# Shaping a minibinder for a putative gamma-glutamylcyclotransferase

How does a small protein grip a surface where acidic, basic and nonpolar side chains lie close together? Covering nonpolar groups releases water, but burying a charge is costly unless it finds a partner. That is the problem posed by this site on a putative gamma-glutamylcyclotransferase from Pseudomonadota.

Target sequence: MSTYSVFTYGTLQVPVVMHAVTGKELKPVAATLVGYQCFKFREKTFPGIIKNSTCTIDGMLYRNIDQQTLERIDQFEDVAYERCMLDVQVGDKTEQAFVYVTRDEYRKWLSDEEWDLVEFEREHLEKYLKRIAGL

Starting binder, 74 residues: SLSPAEQRWRLKQLYRKQIQKLFFKADGEVGLTLEVARAILEDFAAKHPALRELYPQVFRPDVTLKEISETIFI

Co-folded model of the target and the binder:
């Protein structure tokens, strides 16, 4: 059976959020994505990324994702994203992973404010979890 | 084959994606009206009658746009 890797830079980095979406206790490793920058969508609590050769974003890499779990993540992700296969860095090594990147037609809905995981966890996580539990 | 619970979950995701499209399109260029939102919801419910049971709050005559948006995380 094929397995996949998924790099997350937004709300799915939070273990309880990933568990709410997939029903699984997945253990990620720290990773980075070079050449992208992470912004808030206007009036949303979640981010989108776009190419920027001068930037690098921190995130989490989830390995050994089966097809059913990948499908749940796909169904969870907003319409503004497209799933792309990109290189991510784990320490000194490069690994390929799926990454959800902002679709071109939705780029205009990104703000100029960078997204911050600590702020999300402090200010929005509790309400966010209630909303996705109803999914 | 999908279980009833899996079918319901997939229908919820289809609903969420439809509402996301609606609010994204209207938010930056053209104000979203309740009449437009209702028309989209009624058309969607005609295709998926179970939506009325899953989201009864959005089919009430007195629903607001805020209540519709709060059925998903936007």
């Amino acid at each position: 059976m094929s397995t996949y890797s998924v790099f997350t830079y937004g709300t799915l980095q939070v273990p309880v959020v990933m568990h709410a979406v997939t029903g699984k206790e997945l253990k990620p490793v720290a990773a980075t994505l070079v050449g992208y920058q992470c912004f808030k969508f206007r009036e949303k609590t979640f981010p989108g990324i776009i190419k920027n050769s001068t930037c690098t974003i921190d995130g989490m890499l989830y390995r050994n994702i089966d097809q059913q779990t990948l499908e749940r993540i796909d169904q969870f992700e907003d319409v503004a994203y497209e799933r792309c296969m990109l290189d991510v860095q784990v320490g000194d090594k490069t690994e390929q992973a799926f990454v959800y990147v902002t679709r071109d037609e939705y780029r205009k809905w990104l703000s100029d404010e960078e997204w911050d995981l600590v702020e999300f966890e402090r200010e929005h996580l509790e309400k966010y979890l209630k909303r996705i539990a109803g999914l | 084959s999908l279980s009833p619970a899996e079918q319901r979950w997939r229908l919820k995701q289809l609903y969420r994606k439809q509402i996301q499209k609606l609010f994204f399109k209207a938010d930056g260029e053209v104000g979203l009206t309740l009449e437009v939102a209702r028309a989209i919801l009624e058309d969607f419910a005609a295709k998926h009658p179970a939506l009325r049971e899953l989201y009864p709050q959005v089919f009430r005559p007195d629903v607001t746009l805020k209540e519709i948006s709060e059925t998903i995380f936007i």

All structures and binding effects here come from computation, not measurement. Each round makes one change to the template, meaning the best design so far. The starting binder has no reliably predicted position on the target.

## The far end and middle of helix 1

What does F24->I, in the binder's first helix, do? It is computed to be unfavorable. Neither the aromatic ring nor the branched aliphatic side chain yields a dependable complex, so contacts cannot explain the difference. The starting design remains the template.

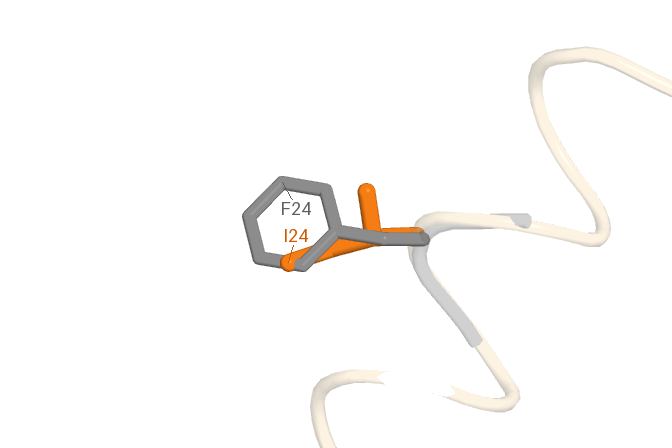
F24->I, with the old binder laid onto the new pose and no target residue near enough to draw; close-ups show old side chains gray, new ones orange and target residues blue. Throughout, dashed lines are the polar contacts of just the one model drawn; the text goes by what most predictions agree on, which may be fewer bonds.

How does F24->Y compare? It brings a large predicted gain and becomes the template. The binder now docks convincingly, with Y24 hydrogen bonding to target D78 and resting against target D78, V79, A80, Y106 and W109. Tyrosine differs from phenylalanine only by a hydroxyl, which probably anchors the ring by pairing with the carboxylate.

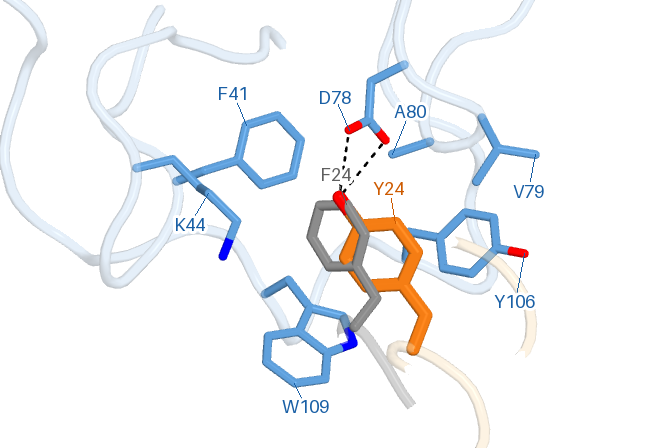
F24->Y among target F41, K44, D78, V79, A80, Y106 and W109.

One turn back along the helix, what follows from Q20->M? The modelled interface deteriorates, and Q20 stays. Glutamine hydrogen bonds to target D78 and the backbone of V79, while methionine only lies against them. Losing those polar links seems to outweigh a new hydrogen bond from the binder's E70 backbone to target R131.

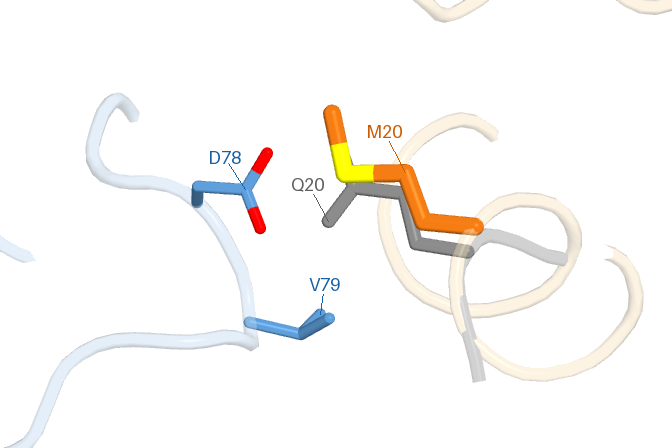
Q20->M beside target D78 and V79.

And Q20->R? The prediction is about level, so the template stands. Arginine gives up glutamine's contacts but forms a salt bridge with target D78 and leans on target F46, while nonpolar contacts shift elsewhere. Unlike methionine, it offers the acid a polar partner, which may be why the exchange comes out even.

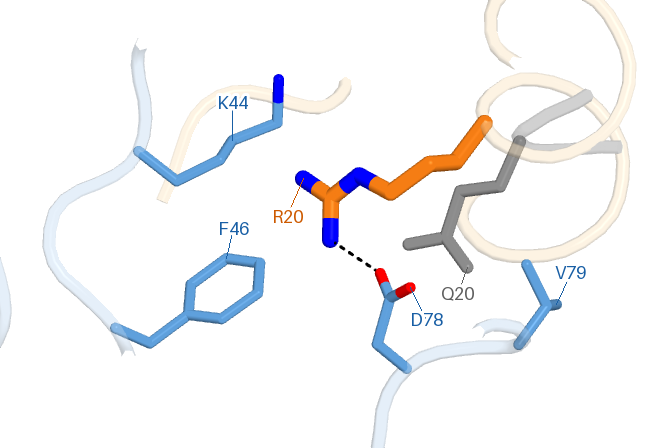
Q20->R with target K44, F46, D78 and V79.

What happens with Y24->A? The result is a large predicted loss, and tyrosine is kept. A methyl group can neither hydrogen bond to target D78 nor span the surface from V79 to W109, and the binder no longer has a dependable placement.

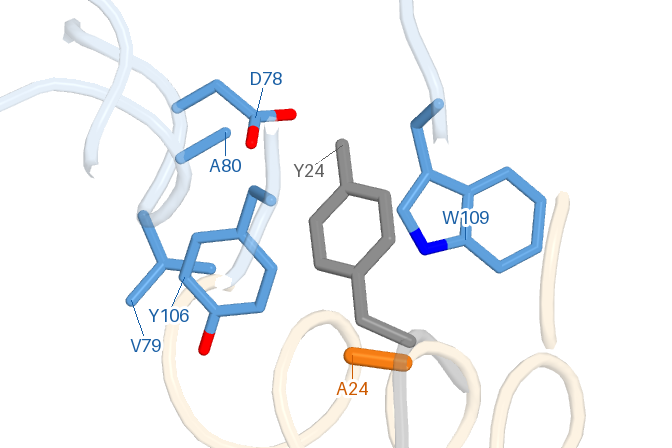
Y24->A, laid onto the earlier design's pose, with target D78, V79, A80, Y106 and W109.

## Helix 4 and the tail

What is the effect of S69->Q in the binder's fourth helix? The modelled interface improves, and this change joins the template. Neither residue touches the target consistently. Elsewhere, binder Y24 gains contact with target K44, binder F73 moves from K44 to target R131, and binder R16 leaves target L135. The benefit appears indirect, and its cause is unclear.

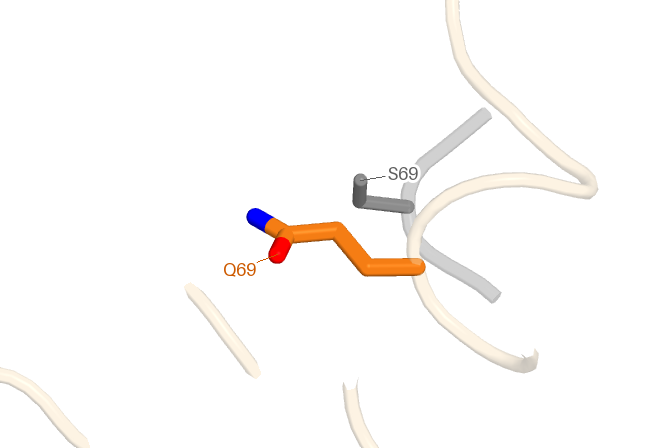
S69->Q, with no target residue close enough to draw.

What about I74->L at the binder's C terminus? This is computed to be strongly unfavorable, so I74 remains. Isoleucine nestles against target F76, Y128, R131, I132 and L135, whereas leucine only grazes T45, F46, Y128 and R131. The two are isomers, so this patch seems to care where the side chain branches.

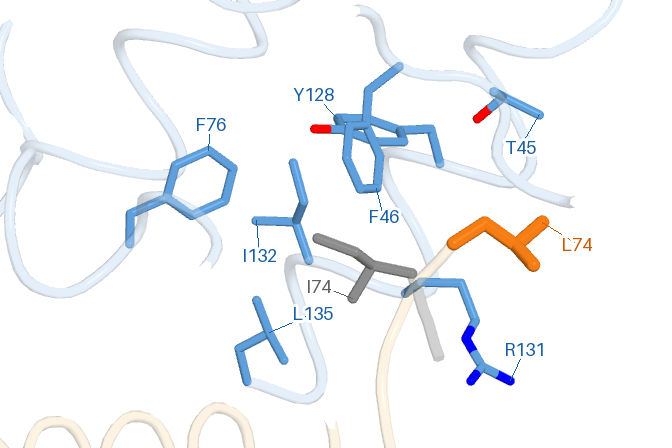
I74->L with target T45, F46, F76, Y128, R131, I132 and L135.

## Polar side chains along helix 1

Near the start of the first helix, how does R10->N fare? It gives a predicted loss and is set aside. Arginine's salt bridge with target E71 gives way to a hydrogen bond with target Q75. Binder E6 also loses its bridge to target R72, suggesting that the neighboring charge pairs support each other.

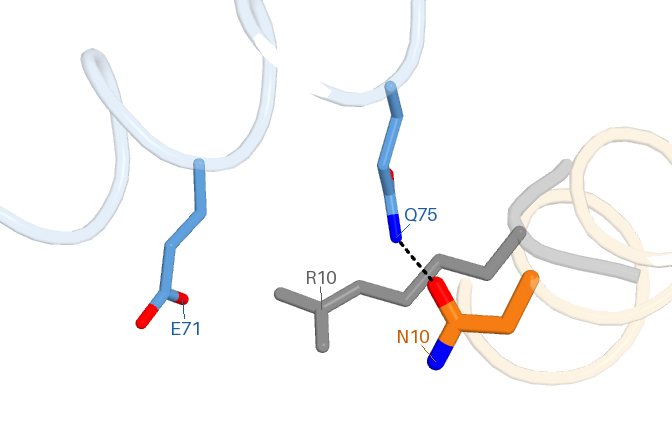
R10->N near target E71 and Q75.

What does E6->Q do? The modelled interface deteriorates sharply, and the template keeps E6. Glutamate forms a salt bridge with target R72, but glutamine merely brushes target Q68. Since their shapes are so alike, the negative charge is probably what matters.

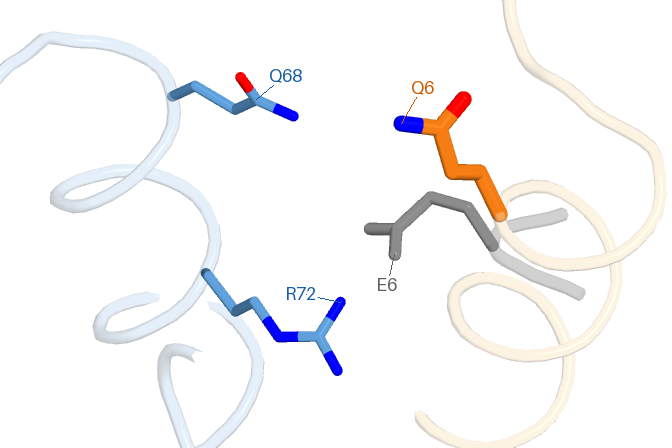
E6->Q near target Q68 and R72.

Midway along the helix, what comes of K17->M? A large predicted loss follows, so lysine stays. K17 hydrogen bonds to the backbone of target D74, Q75 and E77 and lies against Q75 and V79. With methionine, no trustworthy complex emerges. Those backbone carbonyls sit where a target helix ends, a natural place for a positive donor, which methionine cannot supply.

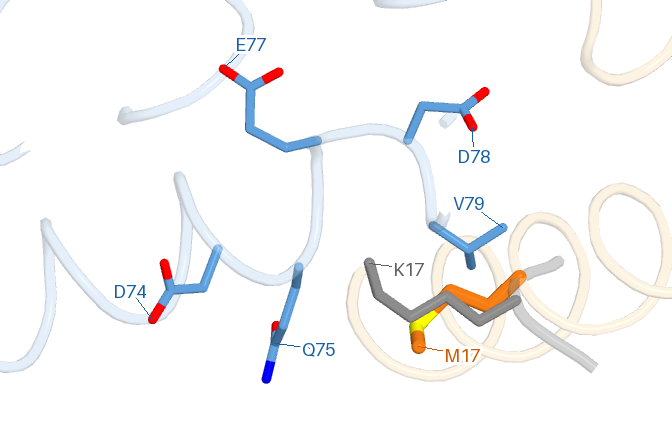
K17->M with target D74, Q75, E77, D78 and V79.

How does K25->N turn out? It is computed to be roughly neutral and is not carried forward. Lysine has no lasting contact with the target, and asparagine just skims target Y106. Although next to binder Y24, this position seems to contribute little.

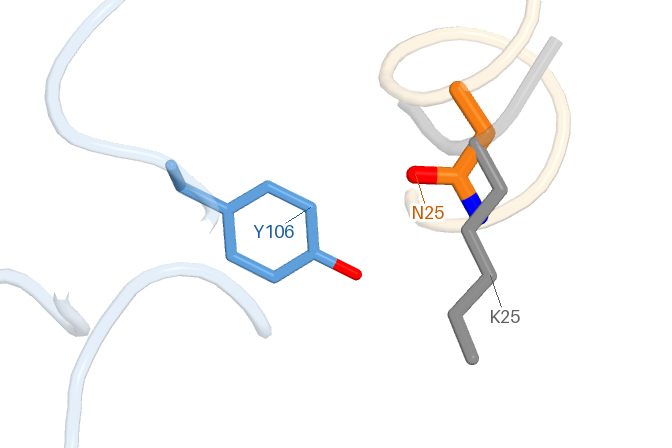
K25->N near target Y106.

## Helix 2

What happens when D43->E lengthens an acidic side chain in the binder's second helix? There is a large predicted gain, and the variant becomes the template. Neither residue holds a steady contact with the target. However, binder W9 now meets target L135, binder D27 hydrogen bonds to target W109, and binder E70 rests on target R131.

Other contacts go, including the hydrogen bond from binder Q20 to target D78 and the packing of binder I74 on target F76. The change may adjust how the binder's helices sit, though the contacts do not establish a mechanism.

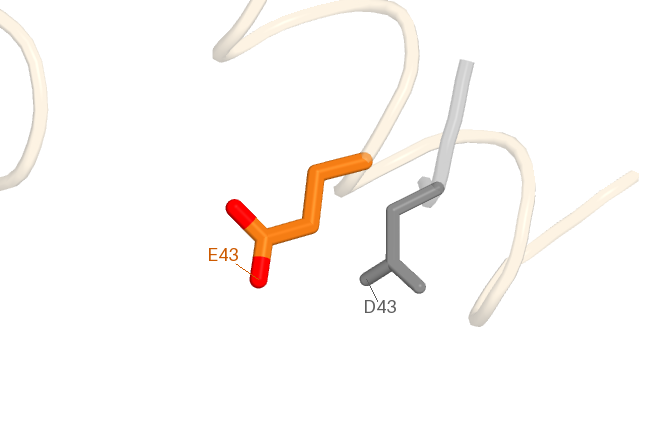
D43->E, with the old binder laid onto the new pose and no target residue close enough to draw.

## The contact face of helix 1

On this template, what does Q20->W do? It is computed to be highly unfavorable and is dropped. Glutamine still fits against target D78 and V79 and hydrogen bonds to the V79 backbone, but tryptophan leaves the docking uncertain. Its rigid bulk probably suits this spot less well than a flexible polar side chain.

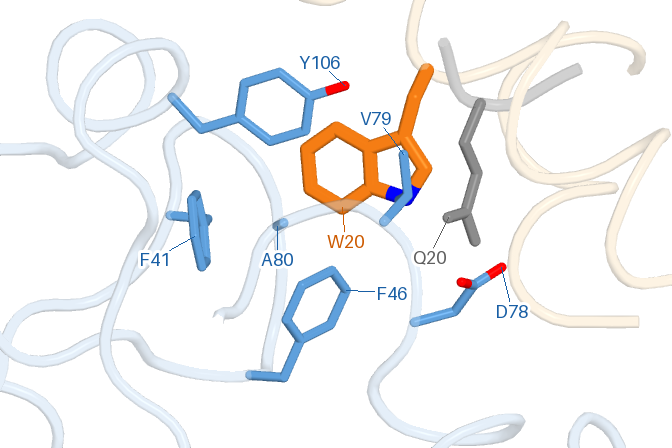
Q20->W with target F41, F46, D78, V79, A80 and Y106.

Where does Y24->H lead? The modelled interface deteriorates, so Y24 is retained. Histidine keeps touching target Y106 and W109 but loses target D78, V79 and A80. Binder Q20 regains its hydrogen bond to D78, while binder D27 loses its own to W109. The smaller ring apparently cannot match tyrosine's combination of coverage and polar reach.

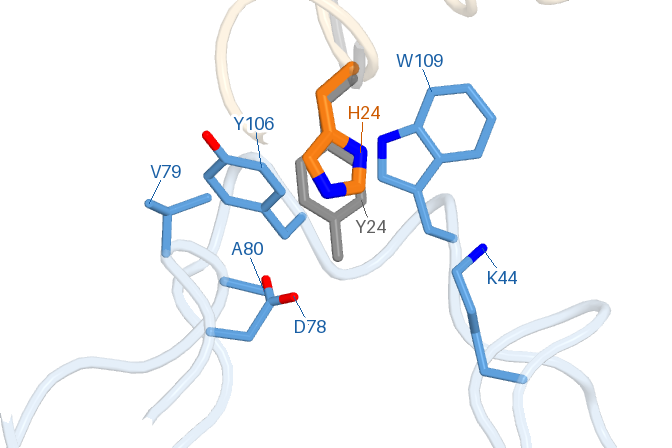
Y24->H with target K44, D78, V79, A80, Y106 and W109.

How does R10->N behave now that the template carries E43? This round shows a large predicted loss, and R10 stays. Asparagine again hydrogen bonds to target Q75, and the salt bridges to target E71 and R72 both disappear. New polar contacts elsewhere, including a bridge from binder D27 to target R42, evidently do not compensate.

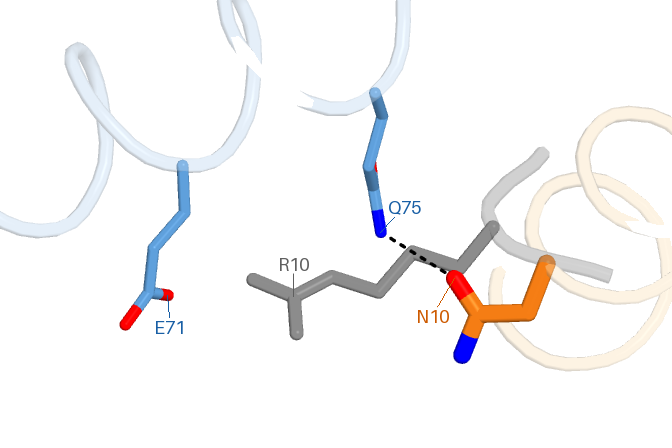
R10->N on the updated template, near target E71 and Q75.

What about K17->R? The computed outcome is essentially unchanged, and the template keeps lysine. Arginine makes the same hydrogen bonds to the backbone of target D74 and E77, and the same contacts with Q75 and V79. Alongside the methionine result, this suggests that either long, positive donor serves here.

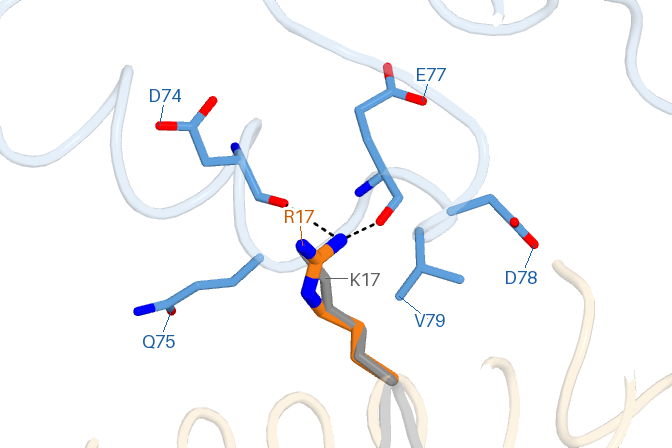
K17->R with target D74, Q75, E77, D78 and V79.

## What this target wants from a binder

The best design carries F24->Y, S69->Q and D43->E. It has a confidently modelled interface and a large predicted gain over the start.

Final sequence: SLSPAEQRWRLKQLYRKQIQKLFYKADGEVGLTLEVARAILEEFAAKHPALRELYPQVFRPDVTLKEIQETIFI

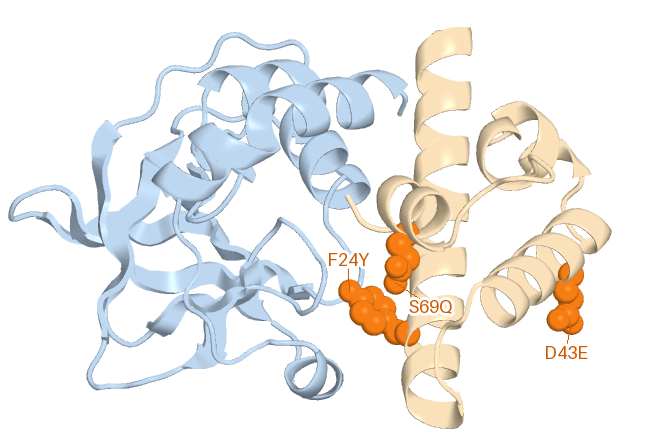
The whole final complex, with the target pale blue, the binder pale orange and side chains that differ from the start as orange spheres.

The predictions favor an interface carried by the binder's first helix and its tail. Along the helix, they call for a negative charge at position 6 facing target R72, arginine at 10 facing target E71, and lysine or arginine at 17 for the backbone of target D74 and E77. Position 20 suits a flexible polar donor, glutamine or arginine, beside target D78. Tyrosine at 24 both pairs with that acid and covers target V79, A80, Y106 and W109.

In the tail, isoleucine at 74 is preferred against target Y128, R131, I132 and L135. Away from direct contact, E43 and Q69 are favored for reasons that remain uncertain.

The predictions argue against removing the charges at binder positions 6, 10 and 17, putting methionine or tryptophan at 20, or substituting phenylalanine, isoleucine, alanine or histidine for Y24. They also disfavor leucine at 74, where matching isoleucine's size and hydrophobicity is not enough.